Biochemist: The target is a Mutator family transposase from Eubacteriales: MQGLYARGMSVDDIKSEIDELYGIDISPSMISKITDKVMDTAAAWQNRSLDEIYPIVYMDAIHFKVREEHRIVSKAAYICMALDVKGRKDILGIWIGGAEGAKYWLSVCNDLKNRGVKDILIACMNGLKGLPQAIKAVFPEVNIQNCIIHQIRNSMKYIPSKNIKAFMKDLKNVYKAVNETMAVQALEVLETTWGDKYPVAVQLWKNNWEIYPLILIFHQK

The starting design is a 65-residue minibinder: NLEEDILEIEVTILAQVLQKRYDKADEEQRKKIRKLVEKYAAEMKSAGKGFAAFNKLYKEAVENQ

Predicted starting complex, target first:
């Protein structure tokens, strides 16, 4: 078994991603045990039966490089999290694999199926190569969309902590707008207010406008 | 409260997804969707939340059966 995965930095990255995006606190030692399957308890957890239906599943990958003997090898931590029918958040699994995402995403989706999952209603992901094809092959009824919480969190990376509250107040007018016209107007205000200081944060919303769930809401009859 | 706002958006989209599946489903699949809609509506009512997004589907799938 490949016992080498990312050093403490990569474990900290996985922990931060889970906590920041999903509000679940998991210890670095538990992440290591799950990914290595070193202990019977960690293996049992990673292979445990799951629910038949998950309303929303969030899928993400953290890429990193490790030194293996005399070379640097690219790896990824594949993370699958869910919101169940009772509204509870849970980690469905954490896998370590090669950086070629399409191969590993199919094995992740098959793992979920083998553990009892029969349907996923909404799968949220942002820019994960190979995942849309893999998840549709295993769960053909799935609705795939960009994760709005990822987009919000990515915007915040460009904002100093002292300005986060003010920026988020203006951003809320965009994603909580009652219709598309108001959302576009709020985006224009966001750009006027923050576009000179934080152009990347504002541009993220402008560049990805047509693929966000907000457009689906606004275009319903 | 960001998490509450995101949940509201996701629930609205979930209702749209379930509606589309219900419209295309045969009777066996409609029974499964009906049970899911009943369970999810019960969880929303017990949490004190009235999400209008489910009203049409709930009436069509649950009440009109």
């Amino acid at each position: 078994m490949q016992g080498l995965y990312a050093r403490g930095m990569s474990v900290d990255d996985i922990k931060s991603e889970i906590d920041e995006l999903y509000g679940i606190d998991i210890s670095p030692s538990m992440i290591s045990k799950i990914t290595d399957k070193v202990m019977d308890t960690a293996a049992a957890w990673q292979n445990r039966s799951l629910d038949e239906i998950y309303p929303i599943v969030y899928m993400d990958a953290i890429h990193f490089k490790v030194r293996e003997e005399h070379r640097i090898v690219s790896k990824a931590a594949y993370i699958c999290m869910a919101l169940d029918v009772k509204g509870r958040k849970d980690i469905l699994g954490i896998w370590i694999g090669g950086a070629e995402g399409a191969k590993y995403w199919l094995s992740v989706c098959n793992d979920l199926k083998n553990r009892g999952v029969k349907d996923i209603l909404i799968a949220c992901m942002n820019g994960l190569k190979g995942l849309p094809q893999a998840i549709k092959a295993v769960f053909p009824e799935v609705n795939i969309q960009n994760c709005i919480i990822h987009q919000i969190r990515n915007s915040m990376k460009y904002i100093p902590s002292k300005n986060i509250k003010a920026f988020m107040k203006d951003l809320k007018n965009v994603y909580k707008a009652v219709n598309e016209t108001m959302a576009v107007q709020a985006l224009e205000v966001l750009e006027t207010t923050w576009g000179d200081k934080y152009p990347v944060a504002v541009q993220l919303w402008k560049n990805n406008w047509e693929i966000y769930p907000l457009i689906l809401i606004f275009h319903q009859k | 409260n960001l998490e509450e706002d995101i949940l509201e958006i996701e629930v609205t989209i979930l209702a749209q997804v379930l509606q589309k599946r219900y419209d295309k489903a045969d009777e066996e699949q409609r029974k499964k969707i009906r049970k899911l809609v009943e369970k999810y509506a019960a969880e929303m009512k017990s949490a004190g939340k009235g999400f209008a997004a489910f009203n049409k589907l709930y009436k069509e799938a649950v009440e009109n059966q």

Where does it sit?

Structural biologist: Its first helix lies across target strand residues such as I56, Y58 and I122 and helical residues such as I152, K172 and Y175. Its second helix meets the target loop at V85 and K86. All structures and binding outcomes here are computer predictions, not measurements.

Biochemist: What does L2A+D5E+E10Q do in the binder's first helix?

Structural biologist: L2 rests on target I152, M168 and Y175, D5 forms salt bridges with target K172 and K176, and E10 hydrogen-bonds to target Y58. The mutant is expected to be a weaker binder than the start. It has no reliable pose, and no single substitution can be blamed.

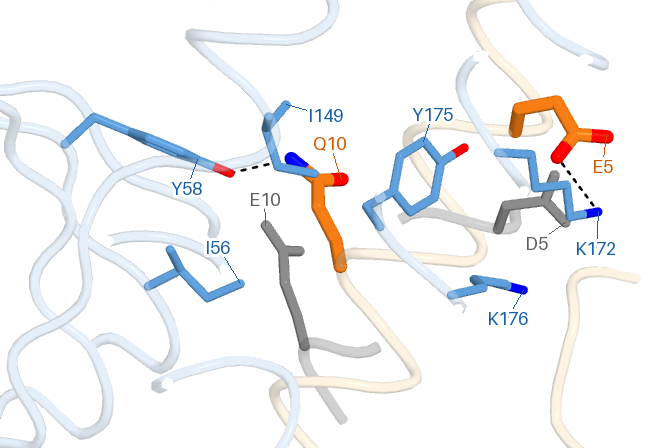
D5E and E10Q near target Y58, K172 and K176, with old side chains gray, new ones orange and target residues blue. In every panel, a dashed line is a polar contact in that particular model; the text counts only contacts that most of the models share.

Biochemist: And E10I+L36Y+E43Q?

Structural biologist: E10 touches target I56 and Y58. In the second helix, L36 grazes target I53, V85 and L121, while E43 meets target K86. Affinity is expected to fall sharply. The placement is uncertain, but isoleucine cannot keep the hydrogen bond to Y58, which may contribute.

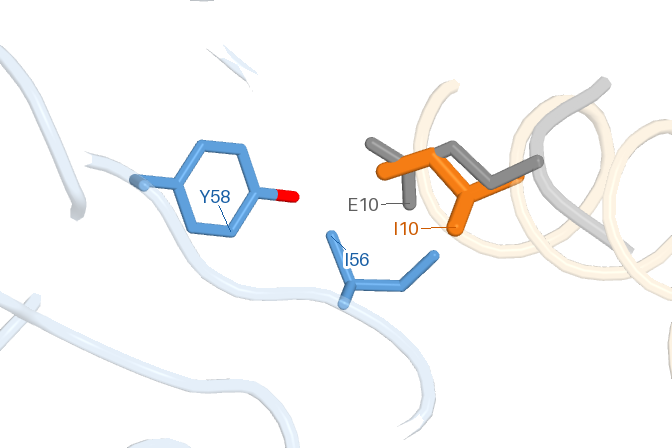
E10I beside target I56 and Y58.

Biochemist: What about L14G alone?

Structural biologist: L14, in the first helix, nestles against target P55, L121 and I122. Glycine is expected to reduce affinity. No dependable pose emerges; removing the side chain probably uncovers this hydrophobic patch and loosens the helix.

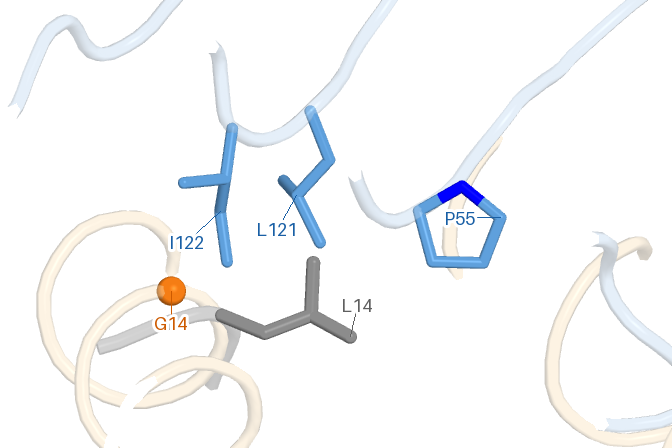
L14G with target P55, L121 and I122.

Biochemist: Further along that helix, Q16F+V17S?

Structural biologist: Q16 contacts target Q220, and V17 target I122 and N143. A weaker binder is expected. F16 reaches target I217, while S17 keeps only I122. Small, polar serine may cover that surface poorly, though its effect isn't isolated.

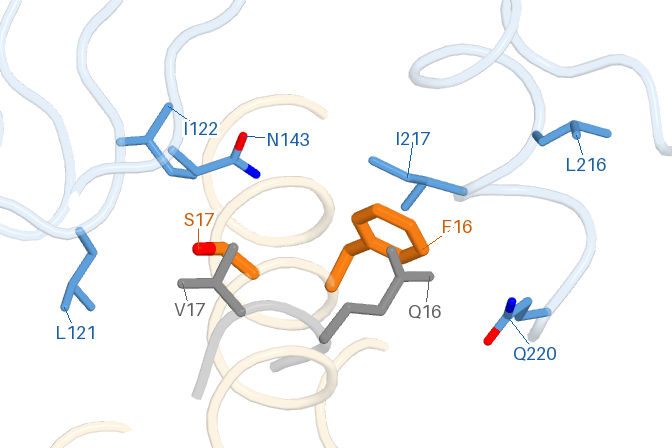
Q16F and V17S near target I122, N143, I217 and Q220.

Biochemist: How does D5E+E43W fare?

Structural biologist: D5 pairs with target K172 and K176, and E43 leans on target K86. These substitutions are expected to enhance affinity, making this the best design so far. E5 keeps both salt bridges, touches target M168 and hydrogen-bonds to target Y175. W43 lies against target K86 and G87, hydrogen-bonding to the K86 backbone. Glutamate's reach, tryptophan's broad ring or both could help.

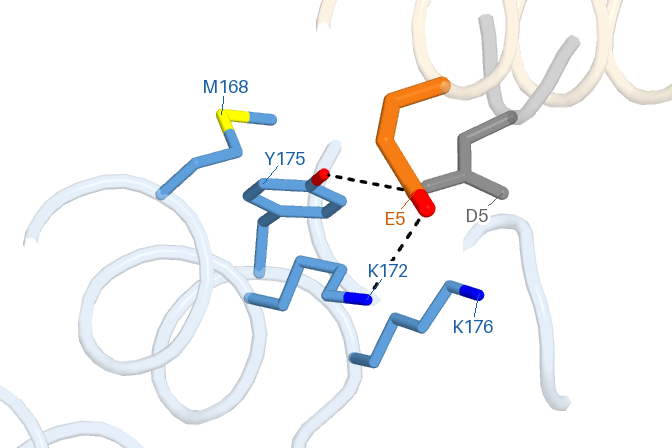
D5E among target M168, K172, Y175 and K176.

Biochemist: Building on that, R21M?

Structural biologist: R21, in the first helix, forms a salt bridge with target D119, touches target L121 and hydrogen-bonds to the target E141 backbone. The mutant is expected to bind more weakly. M21 only brushes target L121 and N143, suggesting that a neutral chain cannot replace arginine's charged tip.

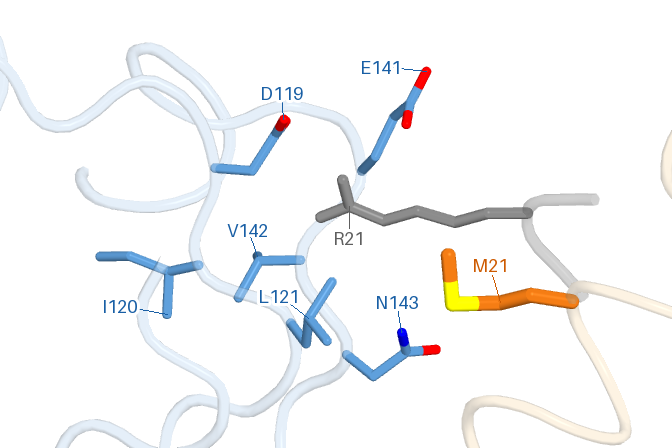
R21M near target D119, L121, E141 and N143.

Biochemist: What happens with L2P+I6E+W43E?

Structural biologist: Here L2 touches target M156 and M168, I6 target I149 and I152, and W43 target K86 and G87. A much weaker binder is expected, with no trustworthy pose. Putting a charge against two isoleucines is one plausible cost.

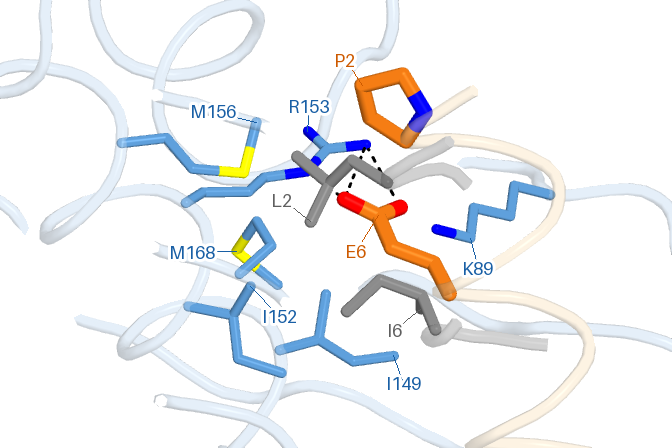
L2P and I6E with target I149, I152, M156 and M168.

Biochemist: And E10D by itself?

Structural biologist: E10 now contacts target I56, Y58, L83 and I149, with a hydrogen bond to Y58 and a salt bridge to target K89. Expected affinity is about unchanged, and E10 stays. The shorter D10 hydrogen-bonds to target Y58 and Q145, which may offset the lost packing and salt bridge.

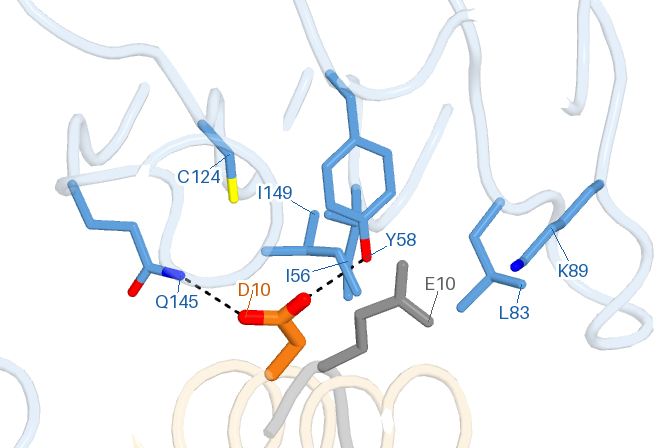
E10D near target Y58, K89 and Q145.

Biochemist: What of E10I+Q16T+W43Y?

Structural biologist: All three original residues make hydrogen bonds: E10 to target Y58, Q16 to the target I217 backbone, and W43 to the target K86 backbone. The combination is expected to reduce affinity greatly. Its pose is unresolved, so loss of those bonds is only a possible explanation.

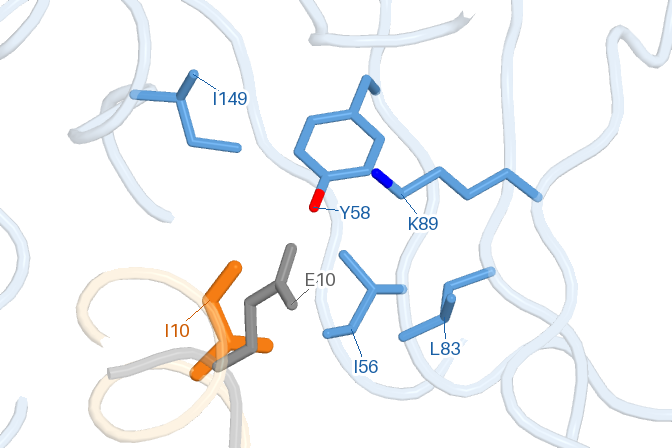
E10I among target I56, Y58, L83 and K89.

Biochemist: Does I13L change anything?

Structural biologist: I13, in the first helix, touches target I122 and I217. The mutant is expected to be a stronger binder and is carried forward. L13 keeps only I217, while E5 loses its hydrogen bond to target Y175 and L14 its contact with target I122. The contacts don't explain the gain; leucine's greater preference for helices might.

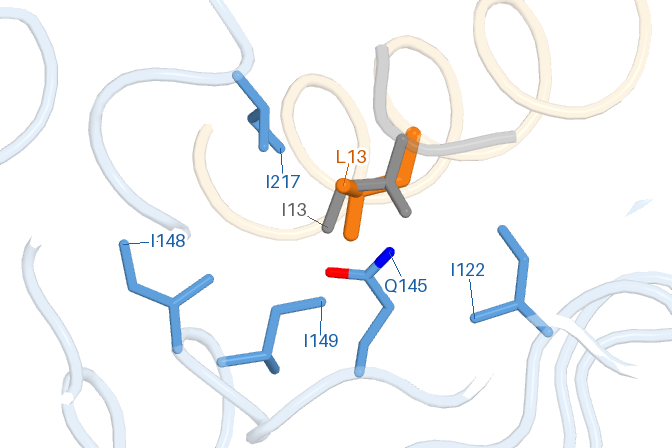
I13L near target I122 and I217.

Biochemist: Next, W43E+M44F+G50P?

Structural biologist: W43 lies on target K86 and G87, whereas neighboring M44 and loop residue G50 have no stable target contact. Together the substitutions are expected to enhance affinity, so all are kept. E43 touches target V85 and K86, F44 skims V85, and P50 makes no lasting contact. The binder shifts, bringing L2 onto target I149 and I152 and I6 onto target I148. That reseating may be the benefit.

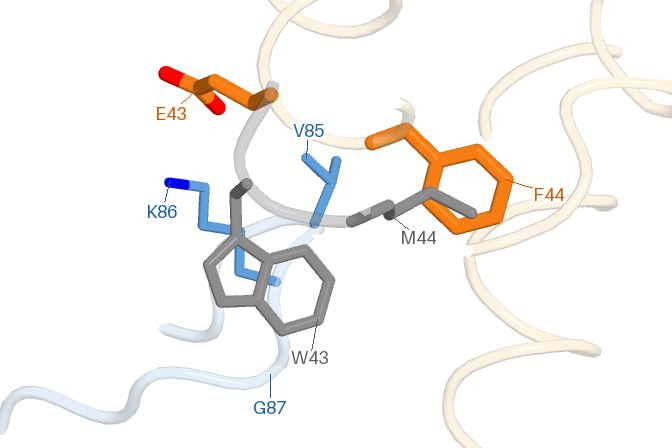
W43E and M44F beside target V85, K86 and G87.

Biochemist: How about L14F?

Structural biologist: In this design L14 contacts target P55, L121 and I122. Phenylalanine is expected to weaken binding. It keeps P55 and L121 but loses I122 as the binder moves, so the ring may be too bulky here.

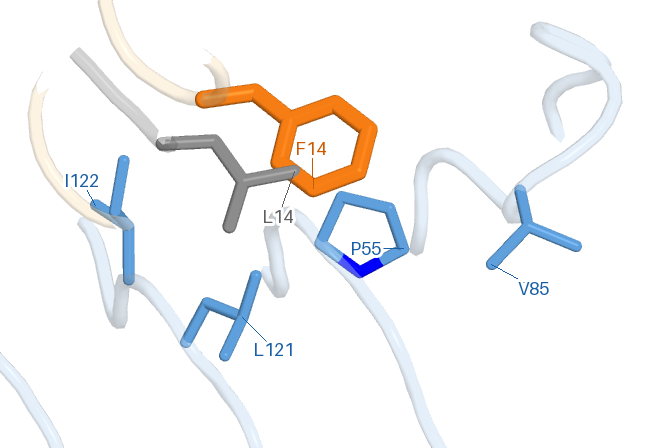
L14F against target P55, L121 and I122.

Biochemist: And E5K+Y40G+F44A?

Structural biologist: E5 pairs with target K172 and again hydrogen-bonds to target Y175. In the second helix, Y40 covers target P55 and V85, and F44 grazes V85. This mutant is expected to be a far weaker binder. The pose shifts, K5 touches only target M168, G40 scarcely reaches V85, and A44 has no stable contact. Repulsion between lysines and lost hydrophobic bulk could both matter.

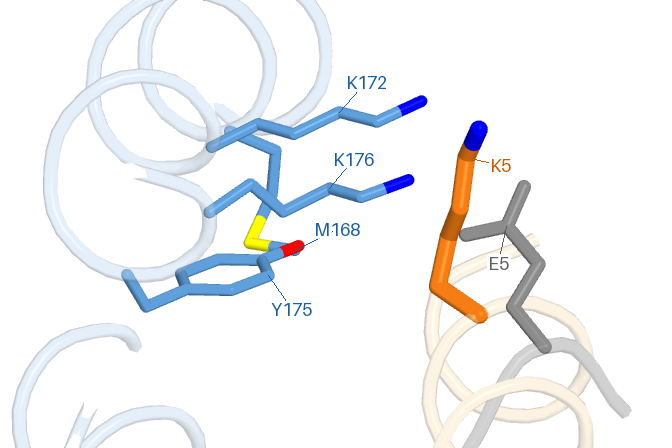
E5K near target M168, K172, Y175 and K176.

Biochemist: What does L7N+L14V+S46Y give?

Structural biologist: L7 rests on target L83 and G87, L14 on target P55, L121 and I122, and S46 lightly touches target K86. Lower affinity is expected. In a shifted pose, N7 just brushes target K89, V14 contacts target P55 and I56, and Y46 finds no steady partner. Losing the leucines' hydrophobic coverage is a likely cost.

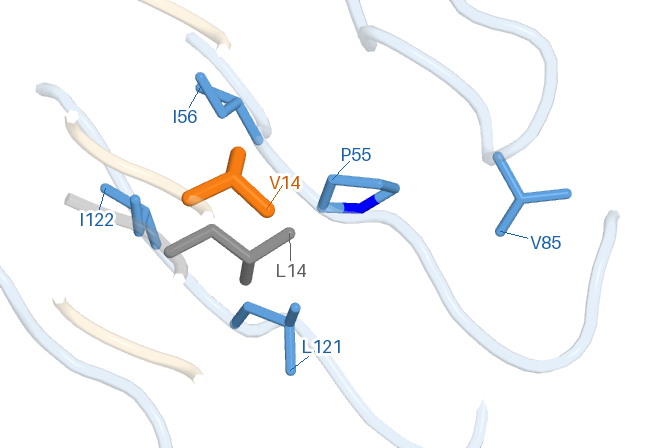
L14V with target P55, I56, L121 and I122.

Biochemist: What about E3W+A47R?

Structural biologist: E3, in the first helix, forms a salt bridge with target K89; A47, in the second, grazes target K86. The pair is expected to reduce affinity substantially. W3 contacts target Y58, M81, K89 and I149, while R47 hardly engages. The added packing may not repay the lost salt bridge, or a positive charge placed near K86.

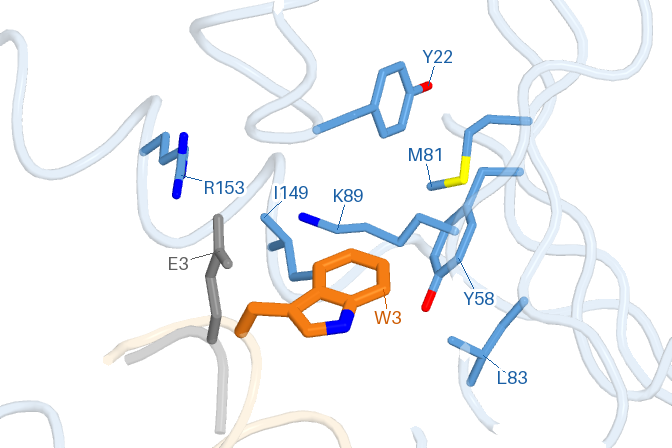
E3W among target Y58, M81, K89 and I149.

Biochemist: And Y40M+F51Y+Q65N?

Structural biologist: Y40 sits on target P55 and V85; binder loop residues F51 and Q65 make no sustained target contact. A stronger binder is expected, and this becomes the best design so far. M40 keeps both contacts, while Y51 and N65 remain unengaged. E10 gains target I56, R21 target L121 and F44 target L83, though other contacts lapse. Flexible methionine may let the helices settle, but the loop substitutions could act indirectly.

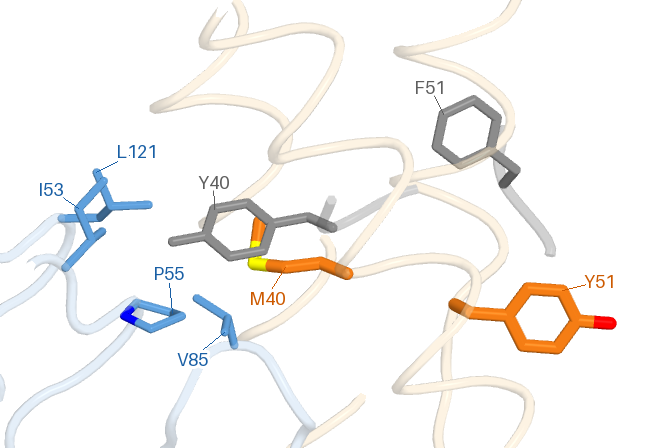
Y40M and F51Y, shown with target I53, P55, V85 and L121.

Biochemist: How does E10I+L13P+E43Q compare?

Structural biologist: E10 touches target I56 and hydrogen-bonds to target Y58, L13 skims target I122 and L214, and E43 meets target K86. Binding is expected to be much weaker. I10 retains only I56, P13 touches I122, and Q43 stays on K86. The missing hydrogen bond and a proline in mid-helix are both suspects.

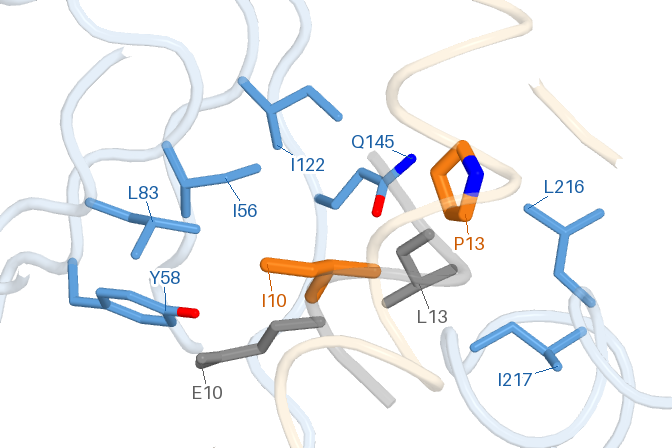
E10I and L13P near target I56, Y58 and I122.

Biochemist: What about I6M+Q16W+V17W?

Structural biologist: I6 lies against target I148, I149 and I152, Q16 grazes target I217, and V17 contacts target I122 and N143. A large drop in affinity is expected. M6 loses I148, W16 rests on I217, and W17 adds target L121. Meanwhile L2 leaves target I152 and R21 leaves L121. The large rings may disturb neighboring contacts, but the cause is unclear.

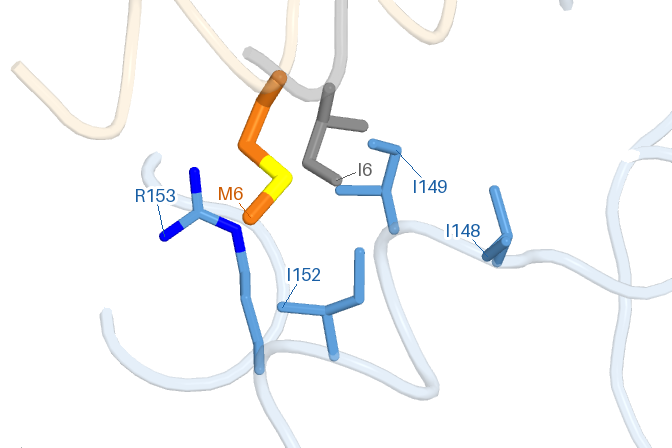
I6M beside target I148, I149, I152 and R153.

Biochemist: Which design comes out best overall?

Structural biologist: The one carrying D5E+I13L+Y40M+M44F+G50P+F51Y+Q65N, with position 43 back at glutamate. It is expected to be a far stronger binder than the start, and its interface is modelled with confidence.

Its sequence is: NLEEEILEIEVTLLAQVLQKRYDKADEEQRKKIRKLVEKMAAEFKSAGKPYAAFNKLYKEAVENN

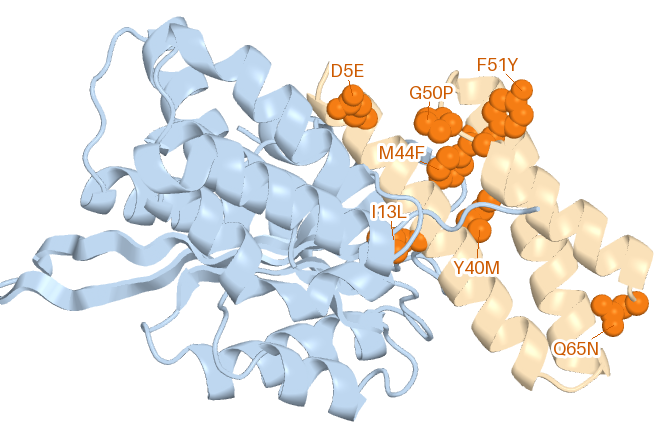
The whole final complex, with the target pale blue, the binder pale orange and side chains that differ from the start as orange spheres.

Biochemist: So what does this target want from a binder?

Structural biologist: The predictions favor a helix with a face of medium-sized aliphatic side chains. Binder L2 and I6 cover the target helix around I152, L7 meets target L83, and I9 target Y175. Binder L14, V17 and L18 cover the target patch of P55, L121 and I122. Single substitutions favor leucine over glycine or phenylalanine at 14, and over isoleucine at 13.

Around that face, they favor matched polar partners: an acid at binder position 5 for target K172, glutamate or aspartate at 10 for target Y58, and arginine at 21 for target D119 and E141. Binder E3 ends up paired with target R153. From the second helix, hydrophobic M40 and F44 cover target P55, L83 and the loop from V85 to G87, though neither was changed alone.

The predictions disfavor removing the charge at 21 or resizing L14. With less certainty, because these substitutions came in combinations, they also argue against isoleucine at 10, a charge at 6, lysine at 5, proline in the first helix and bulky aromatics at 3, 16 or 17.